Scientist: The target is a phosphatidylglycerol/phosphatidylinositol transfer protein from Mortierellaceae: MKFITAVAAFVLAAVANAQTQPTFTNCATGATDLVINSFSLSPYPLCIGQNVCATGNGQLSAPVTAGAKLNIVGKYLNRIVYTDAHDLCTLLGNQGHPCPVPVTLTSITACVLVKTTAPAGIPVQLQISATNGNGHVLFCQSANGVLAQNC

The starting nanobody, numbered sequentially along its chain: QVQLQESGGGLVQAGGSLRLSCAASGRTDDLFAVGWFRQAPGKEREFVATILLIFPGTYYTDSVKGRFTISRDNAKNTVYLQMNSLKPDDTAVYYCAAKEEPPDDFRDESSYAYWGQGTQVTVSS

Modelled complex:
């Protein structure tokens, strides 16, 4: 009987409404200089044209150094609908942690503008990734169902 | 490569209407948006309207909002600009433009990779 399974699916969909912080998972295929235990966005849902801060908690195995880059890609129906790129050391310096960021730092926050071209009201697959100044992958975090709105 | 062909321009009295068409051909599968820009004599080219092709979205410059409507016909690879309540100030060469990537600003003409040849719209008083 498939009815019990269908009821559970409806309940899960309702719980995953726009107020729920997106679930981020590791998308790196190999070793990374930052191992992330938790990753979150504030505020959420995203406000188009306003700042959002991403906070990653975890452990560095190498300092974050000059030349580190942050990349943001959003997809909808397997099409790229949003891209953004930043100098990560500039963003970290704005948070009081100029590069080189020592391996002893366990909480890393970067804040960026949500561009005015961000899609409103559609569930975006969001990938946030970074490369370190040494050329290594720093981290990769991906979430489905990320929502942005006009506030 | 994408090719854009505008049509539908002409002479019209103030208060009248025209519909411009932008037919897209070539490798159109990857287009993100199609927009209209216009250039009046002695002025810089300015943004008019944009329609998103990947997900719903339309954007207008303030001076045309409520009078102009941008739309698309997916079957014909054609974008339309319906221009109502035309004013002499709407006189310009109208250009269709297309882009493959999400822009920082839909009004930024430098982000559009493909351009049509332009079609003249003249609104007489």
């Amino acid at each position: 009987m498939k009815f019990i399974t269908a009821v559970a699916a409806f309940v899960l969909a309702a719980v995953a409404n726009a107020q729920t912080q997106p679930t981020f998972t590791n998308c790196a295929t190999g070793a990374t200089d930052l191992v992330i235990n938790s990753f979150s966005l504030s505020p959420y849902p995203l406000c188009i044209g306003q700042n959002v801060c991403a906070t990653g908690n975890g452990q560095l195995s190498a300092p974050v150094t000059a030349g580190a880059k942050l990349n943001i890609v959003g997809k909808y129906l397997n099409r790229i609908v949003y891209t953004d790129a930043h100098d990560l050391c500039t963003l970290l310096g704005n948070q009081g942690h100029p590069c080189p960021v020592p391996v002893t730092l366990t909480s890393i926050t970067a804040c960026v503008l949500v561009k005015t071209t961000a899609p409103a009201g559609i569930p975006v697959q969001l990938q946030i990734s970074a490369t370190n100044g040494n050329g290594h992958v720093l981290f990769c975090q991906s979430a489905n169902g990320v929502l942005a709105q006009n506030c | 490569q994408v090719q854009l062909q505008e049509s539908g321009g002409g002479l019209v009295q103030a208060g009248g209407s025209l519909r411009l068409s932008c037919a897209a051909s070539g490798r159109t599968d990857d287009l993100f948006a199609v927009g209209w820009f216009r250039q009046a004599p002695g002025k810089e080219r300015e943004f008019v309207a944009t329609i998103l092709l990947i997900f719903p979205g339309t954007y207008y410059t303030d001076s045309v909002k409520g009078r102009f409507t941008i739309s698309r016909d997916n079957a014909k690879n054609t974008v339309y600009l319906q221009m109502n309540s035309l004013k002499p100030d709407d006189t310009a060469v109208y250009y269709c433009a297309a882009k493959e990537e999400p822009p920082d600003d839909f009004r930024d003409e430098s982000s559009y990779a493909y351009w049509g040849q332009g079609t003249q719209v003249t609104v007489s008083s």

Colleague: Every structure and outcome here is computed, with no lab measurement behind it.

Scientist: Is the Asp30→Glu variant, in the binder's CDR1, predicted to be a poorer binder than the starting design?

Colleague: No, it is predicted to be equivalent. Either residue hydrogen-bonds to target Arg79 through backbone, which may explain why side-chain length matters little. The start remains the parent, our best design so far.

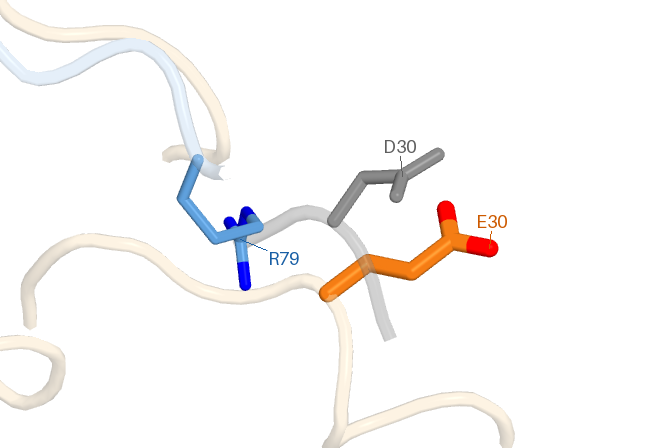
Asp30→Glu beside target Arg79, with the old side chain gray, the new one orange and target residues blue. These views use one predicted model apiece and draw its polar contacts as dashes; the discussion ignores those that don't recur across predictions.

Scientist: Would the Phe106→Tyr variant, in CDR3, be expected to bind more weakly than the parent, or more strongly?

Colleague: Probably neither; the predictions are roughly equal. Both rings rest against Thr117 in a target loop, and the hydroxyl adds no evident contact. The parent stays.

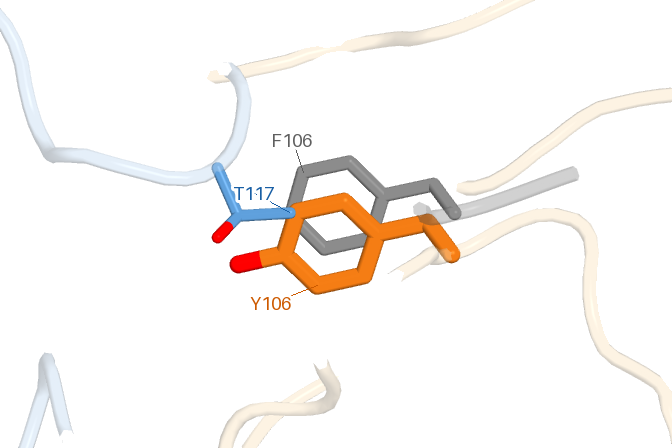
Phe106→Tyr beside target Thr117.

Scientist: If Phe55→Tyr in CDR2 were combined with Phe106→Tyr and Ser111→Glu in CDR3, would you expect a stronger or weaker binder?

Colleague: Stronger, as modelled, so all three carry forward. Tyr55 covers the same hydrophobic target residues as phenylalanine: Val81, Pro119 and Ile122. Tyr106 still meets Thr117, and position 111 has no consistent contact either way. Tyr106 alone was neutral, which points toward the other two, but the contacts don't explain the gain.

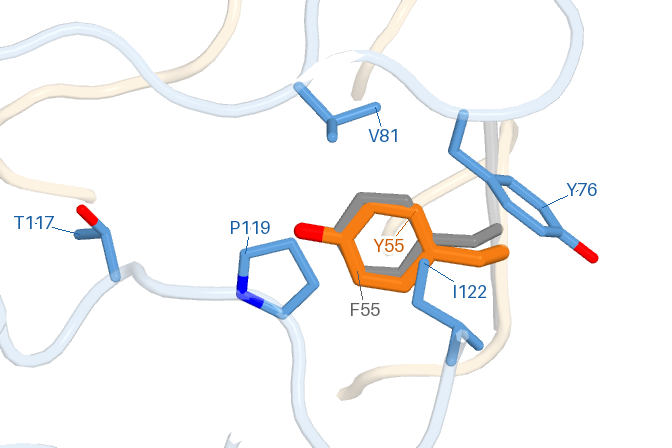
Phe55→Tyr with target Tyr76, Val81, Thr117, Pro119 and Ile122.

Scientist: Is modelled binding enhanced by Tyr55→Ile with Pro102→Thr in CDR3?

Colleague: No, predicted binding is greatly diminished. In the parent, Tyr55 covers its hydrophobic patch and Pro102 lies against Ile80 and Val81 on a target strand. The variant has no reliable placement, so its contacts are unknown. Losing a broad ring or proline's rigidity could each be costly.

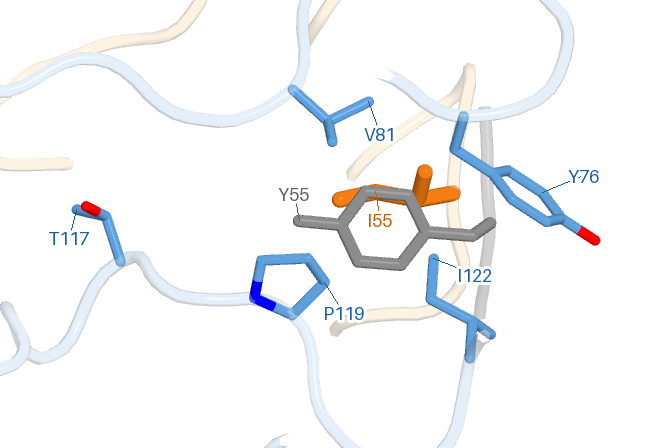
Tyr55→Ile with target Tyr76, Val81, Thr117, Pro119 and Ile122.

Scientist: Is a variant with Pro102→Phe, Asp105→Asn and Tyr106→Asp, all in CDR3, expected to be a poorer binder?

Colleague: Yes, far poorer in the prediction. Phe102 keeps target Ile80 and Val81 and reaches Tyr82, but positions 105 and 106 lose touch with Thr117. The binder's Pro103 also loses its backbone hydrogen bond and packing there. Releasing that target loop plausibly explains the drop, though no one substitution can be blamed.

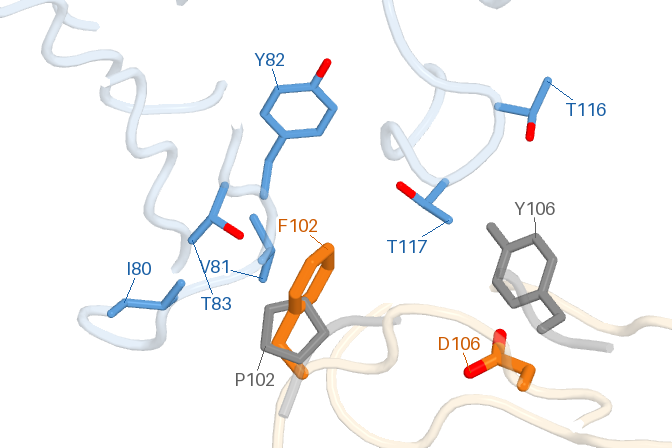
Pro102→Phe and Tyr106→Asp with target Ile80, Val81, Tyr82, Thr83, Thr116 and Thr117.

Scientist: Would predicted binding be weaker or stronger with Leu31→Phe in CDR1 and Tyr106→Val?

Colleague: Much weaker, most likely, and the model cannot place the variant with confidence. The parent's Leu31 only grazes target Arg79, while Tyr106 leans on Thr117. Valine may be too short to replace that ring, or phenylalanine may crowd CDR1.

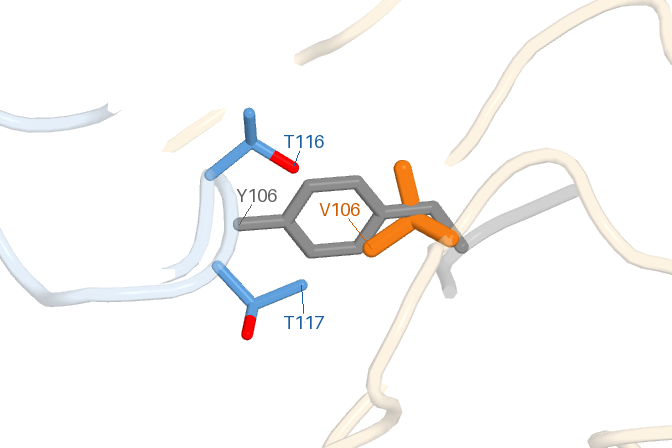
Tyr106→Val with target Thr116 and Thr117.

Scientist: If Ile54→Ala and Tyr55→Phe were made in CDR2, would you call the predicted result stronger or weaker?

Colleague: Far weaker by prediction, with no trustworthy binding position. The parent's Ile54 sits against target Arg79, whose long side chain offers nonpolar surface that alanine would struggle to reach. Phe55 covered the hydrophobic patch in the starting design, so I suspect Ala54, but it isn't isolated.

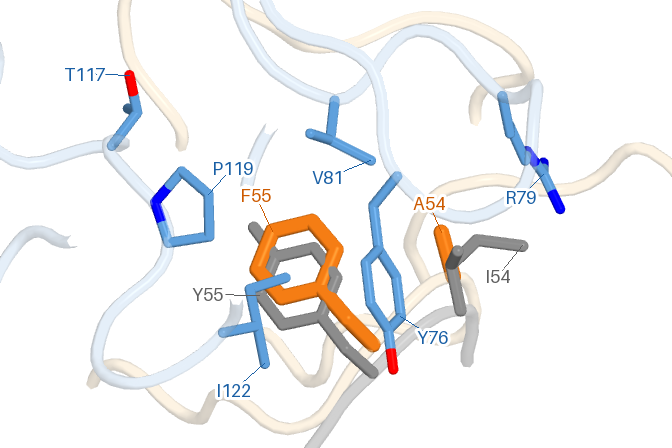
Tyr55→Phe and Ile54→Ala with target Tyr76, Arg79, Val81, Thr117, Pro119 and Ile122.

Scientist: Is predicted binding enhanced by Asp30→His and Phe32→Tyr in CDR1, plus Asp104→Glu in CDR3?

Colleague: No, computed binding is essentially unaltered. His30 keeps the backbone hydrogen bond to target Arg79, and Tyr32 keeps a ring against Val81. Glu104 retains the salt bridge to target Lys115 and adds some packing. Each preserves what its position seems to supply, and the parent stays.

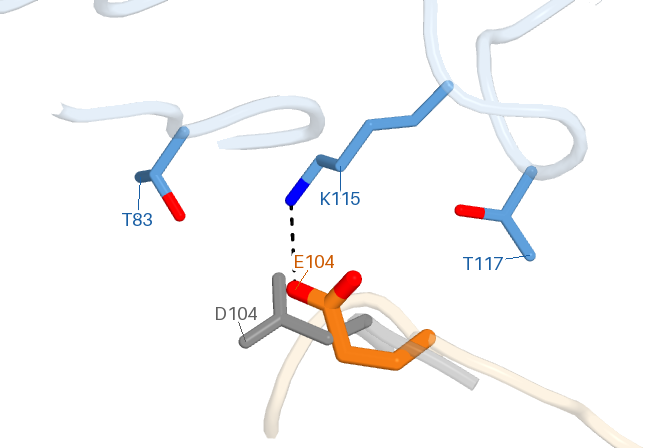
Asp104→Glu with target Thr83, Lys115 and Thr117.

Scientist: Is Asp30→Glu with Lys99→Met in CDR3 modelled as a poorer binder?

Colleague: No, it is predicted to be a far better one, and becomes the parent. The contacts don't show why: Glu30 keeps the backbone bond to target Arg79, neither residue at 99 steadily touches the target, and the binder's Pro103 loses its packing against Thr117. Glu30 was neutral earlier, so Met99 is the likelier cause. An uncharged side chain at the base of CDR3 may support the loop better.

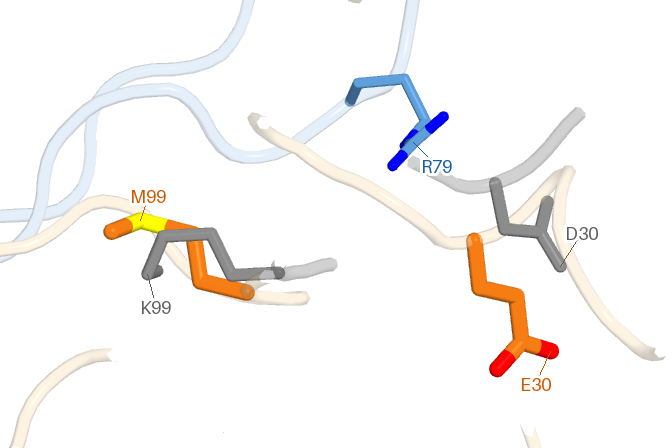
Asp30→Glu and Lys99→Met, with target Arg79.

Scientist: Would the Asp29→Ser variant, in CDR1, be expected to bind more weakly or more strongly?

Colleague: Probably neither; it is modelled as about equal to the parent. Serine keeps the backbone hydrogen bond to target Arg79, so the negative charge appears dispensable. Asp29 stays.

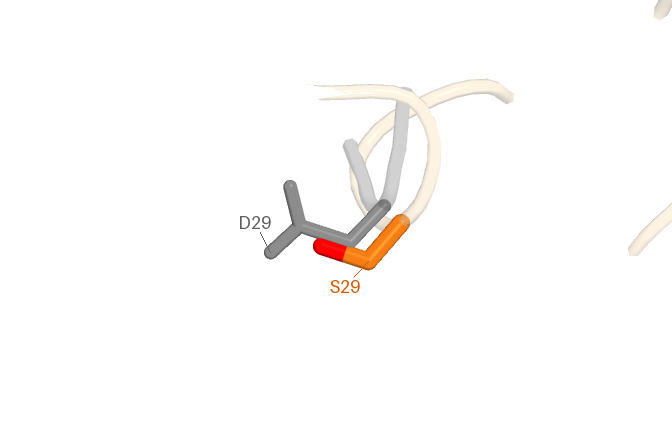
Asp29→Ser, with no target residue near enough to draw.

Scientist: If Tyr55→Trp and Pro102→Thr were made together, would you predict a stronger or weaker binder?

Colleague: Much weaker, the model suggests. Tyr55 in this parent also touches target Tyr76; tryptophan loses that while keeping Val81, Pro119 and Ile122. Thr102 retains target Ile80, Val81 and Tyr82 and adds a hydrogen bond to Thr83, and the binder's Pro103 regains packing against Thr117. These additions may not make up for a poorer ring fit or a looser CDR3.

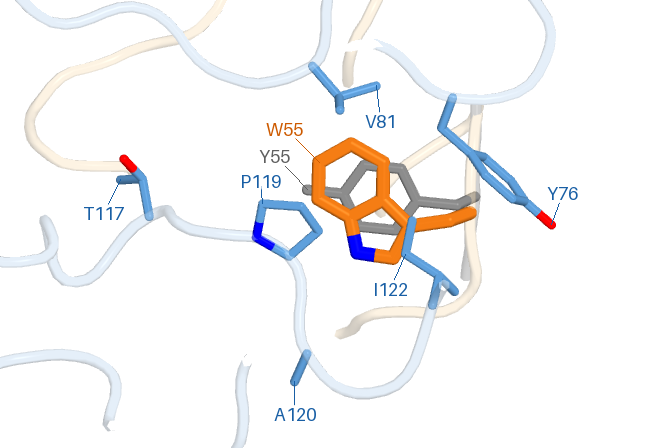
Tyr55→Trp with target Tyr76, Val81, Thr117, Pro119, Ala120 and Ile122.

Scientist: Is computed binding enhanced by Leu31→Ala with Tyr106→Asp?

Colleague: No, it is expected to be sharply diminished. Ala31 brushes target Arg79 as leucine does, but Asp106 hardly reaches Thr117, although the binder's Pro103 regains packing there. Every variant lacking a ring at 106 has fared badly, which suggests the ring matters, though each carried other substitutions.

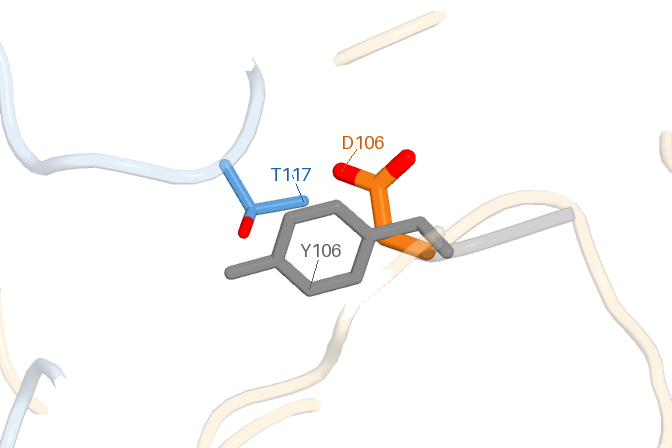
Tyr106→Asp beside target Thr117.

Scientist: Is Tyr55→Trp alone expected to give a poorer binder?

Colleague: Yes, it is predicted to be poorer. It again keeps target Val81, Pro119 and Ile122 but loses Tyr76, while the binder's Ile54 gains contact with Val81. The larger ring probably fits this patch less well. The drop is smaller than with Thr102 included, implying that replacing Pro102 has its own cost.

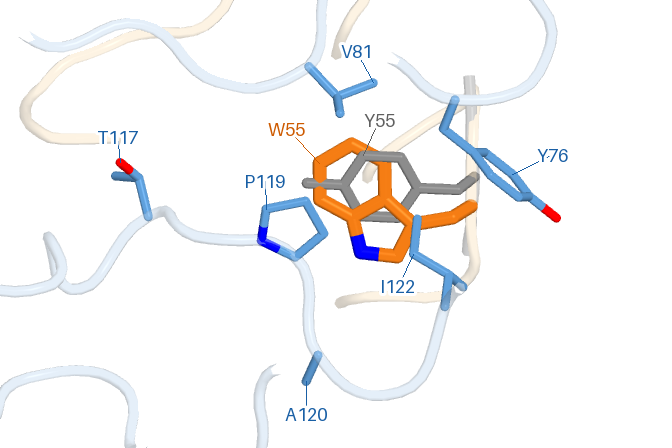
Tyr55→Trp with target Tyr76, Val81, Thr117, Pro119, Ala120 and Ile122.

Scientist: Would the Leu52→Val variant, in CDR2, be predicted to bind more weakly or more strongly?

Colleague: More strongly, by the prediction, and it becomes the parent. Neither residue makes a lasting target contact, but the binder's Ile54 now also meets target Val81. The smaller side chain may let CDR2 settle better, although that same contact appeared with Trp55 and cannot guarantee a gain.

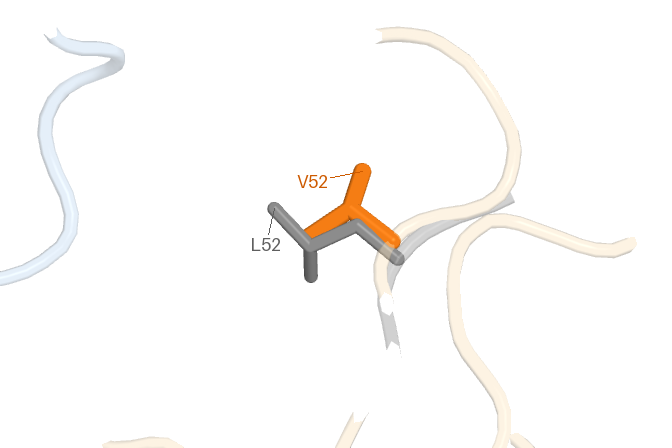
Leu52→Val, with no target residue near enough to draw.

Scientist: If Asp105→Asn were made alone, would you expect a stronger or weaker binder?

Colleague: Neither; predicted binding is comparable to before. Both residues only skim target Thr117, so the charge seems unimportant. That suggests the earlier triple CDR3 variant suffered from Phe102, Asp106 or both. Asp105 stays.

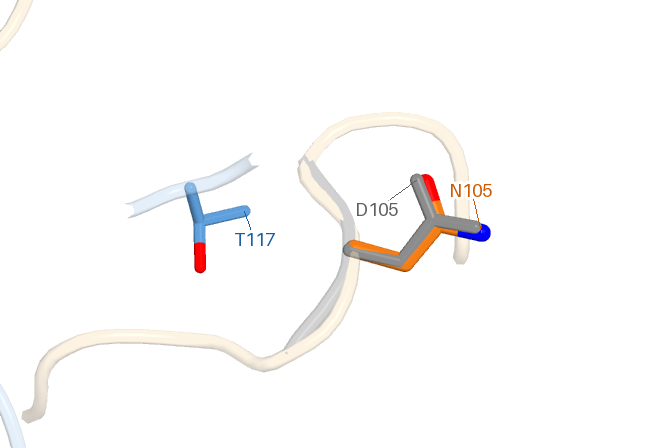
Asp105→Asn beside target Thr117.

Scientist: Which design is best overall?

Colleague: The one carrying Asp30→Glu, Leu52→Val, Phe55→Tyr, Lys99→Met, Phe106→Tyr and Ser111→Glu. It is predicted to bind far better than the start, with a confidently modelled interface: QVQLQESGGGLVQAGGSLRLSCAASGRTDELFAVGWFRQAPGKEREFVATIVLIYPGTYYTDSVKGRFTISRDNAKNTVYLQMNSLKPDDTAVYYCAAMEEPPDDYRDESEYAYWGQGTQVTVSS

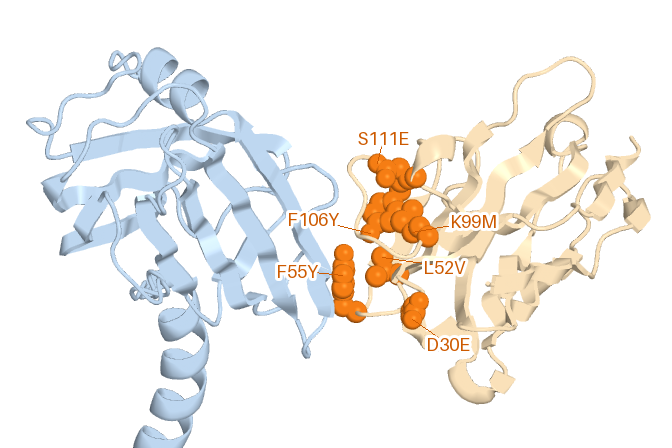
The final complex, with the target pale blue, the binder pale orange and side chains that differ from the start as orange spheres.

Scientist: What does this target want from a binder?

Colleague: The predictions favor close packing over its Arg79 to Tyr82 strand and the nearby loop residues. In CDR2, that means binder Ile54 against target Arg79 and Val81, and Tyr55 across Tyr76, Val81, Pro119 and Ile122. In CDR1, a ring at 32 covers Val81, while positions 30 and 31 hold Arg79 by backbone hydrogen bonds. The side chains at 29 and 30 appear permissive.

In CDR3, they favor binder Pro102 against the strand, Pro103 hydrogen-bonded to target Thr117, an acidic residue at 104 for Lys115, and an aromatic ring at 106 against Thr117. Away from direct contact, they prefer Val52 and probably Met99, perhaps for shaping the loops.

They disfavor tryptophan at 55 and, on evidence from combined substitutions, replacing Pro102, shrinking Ile54, or giving up the ring at 55 or 106.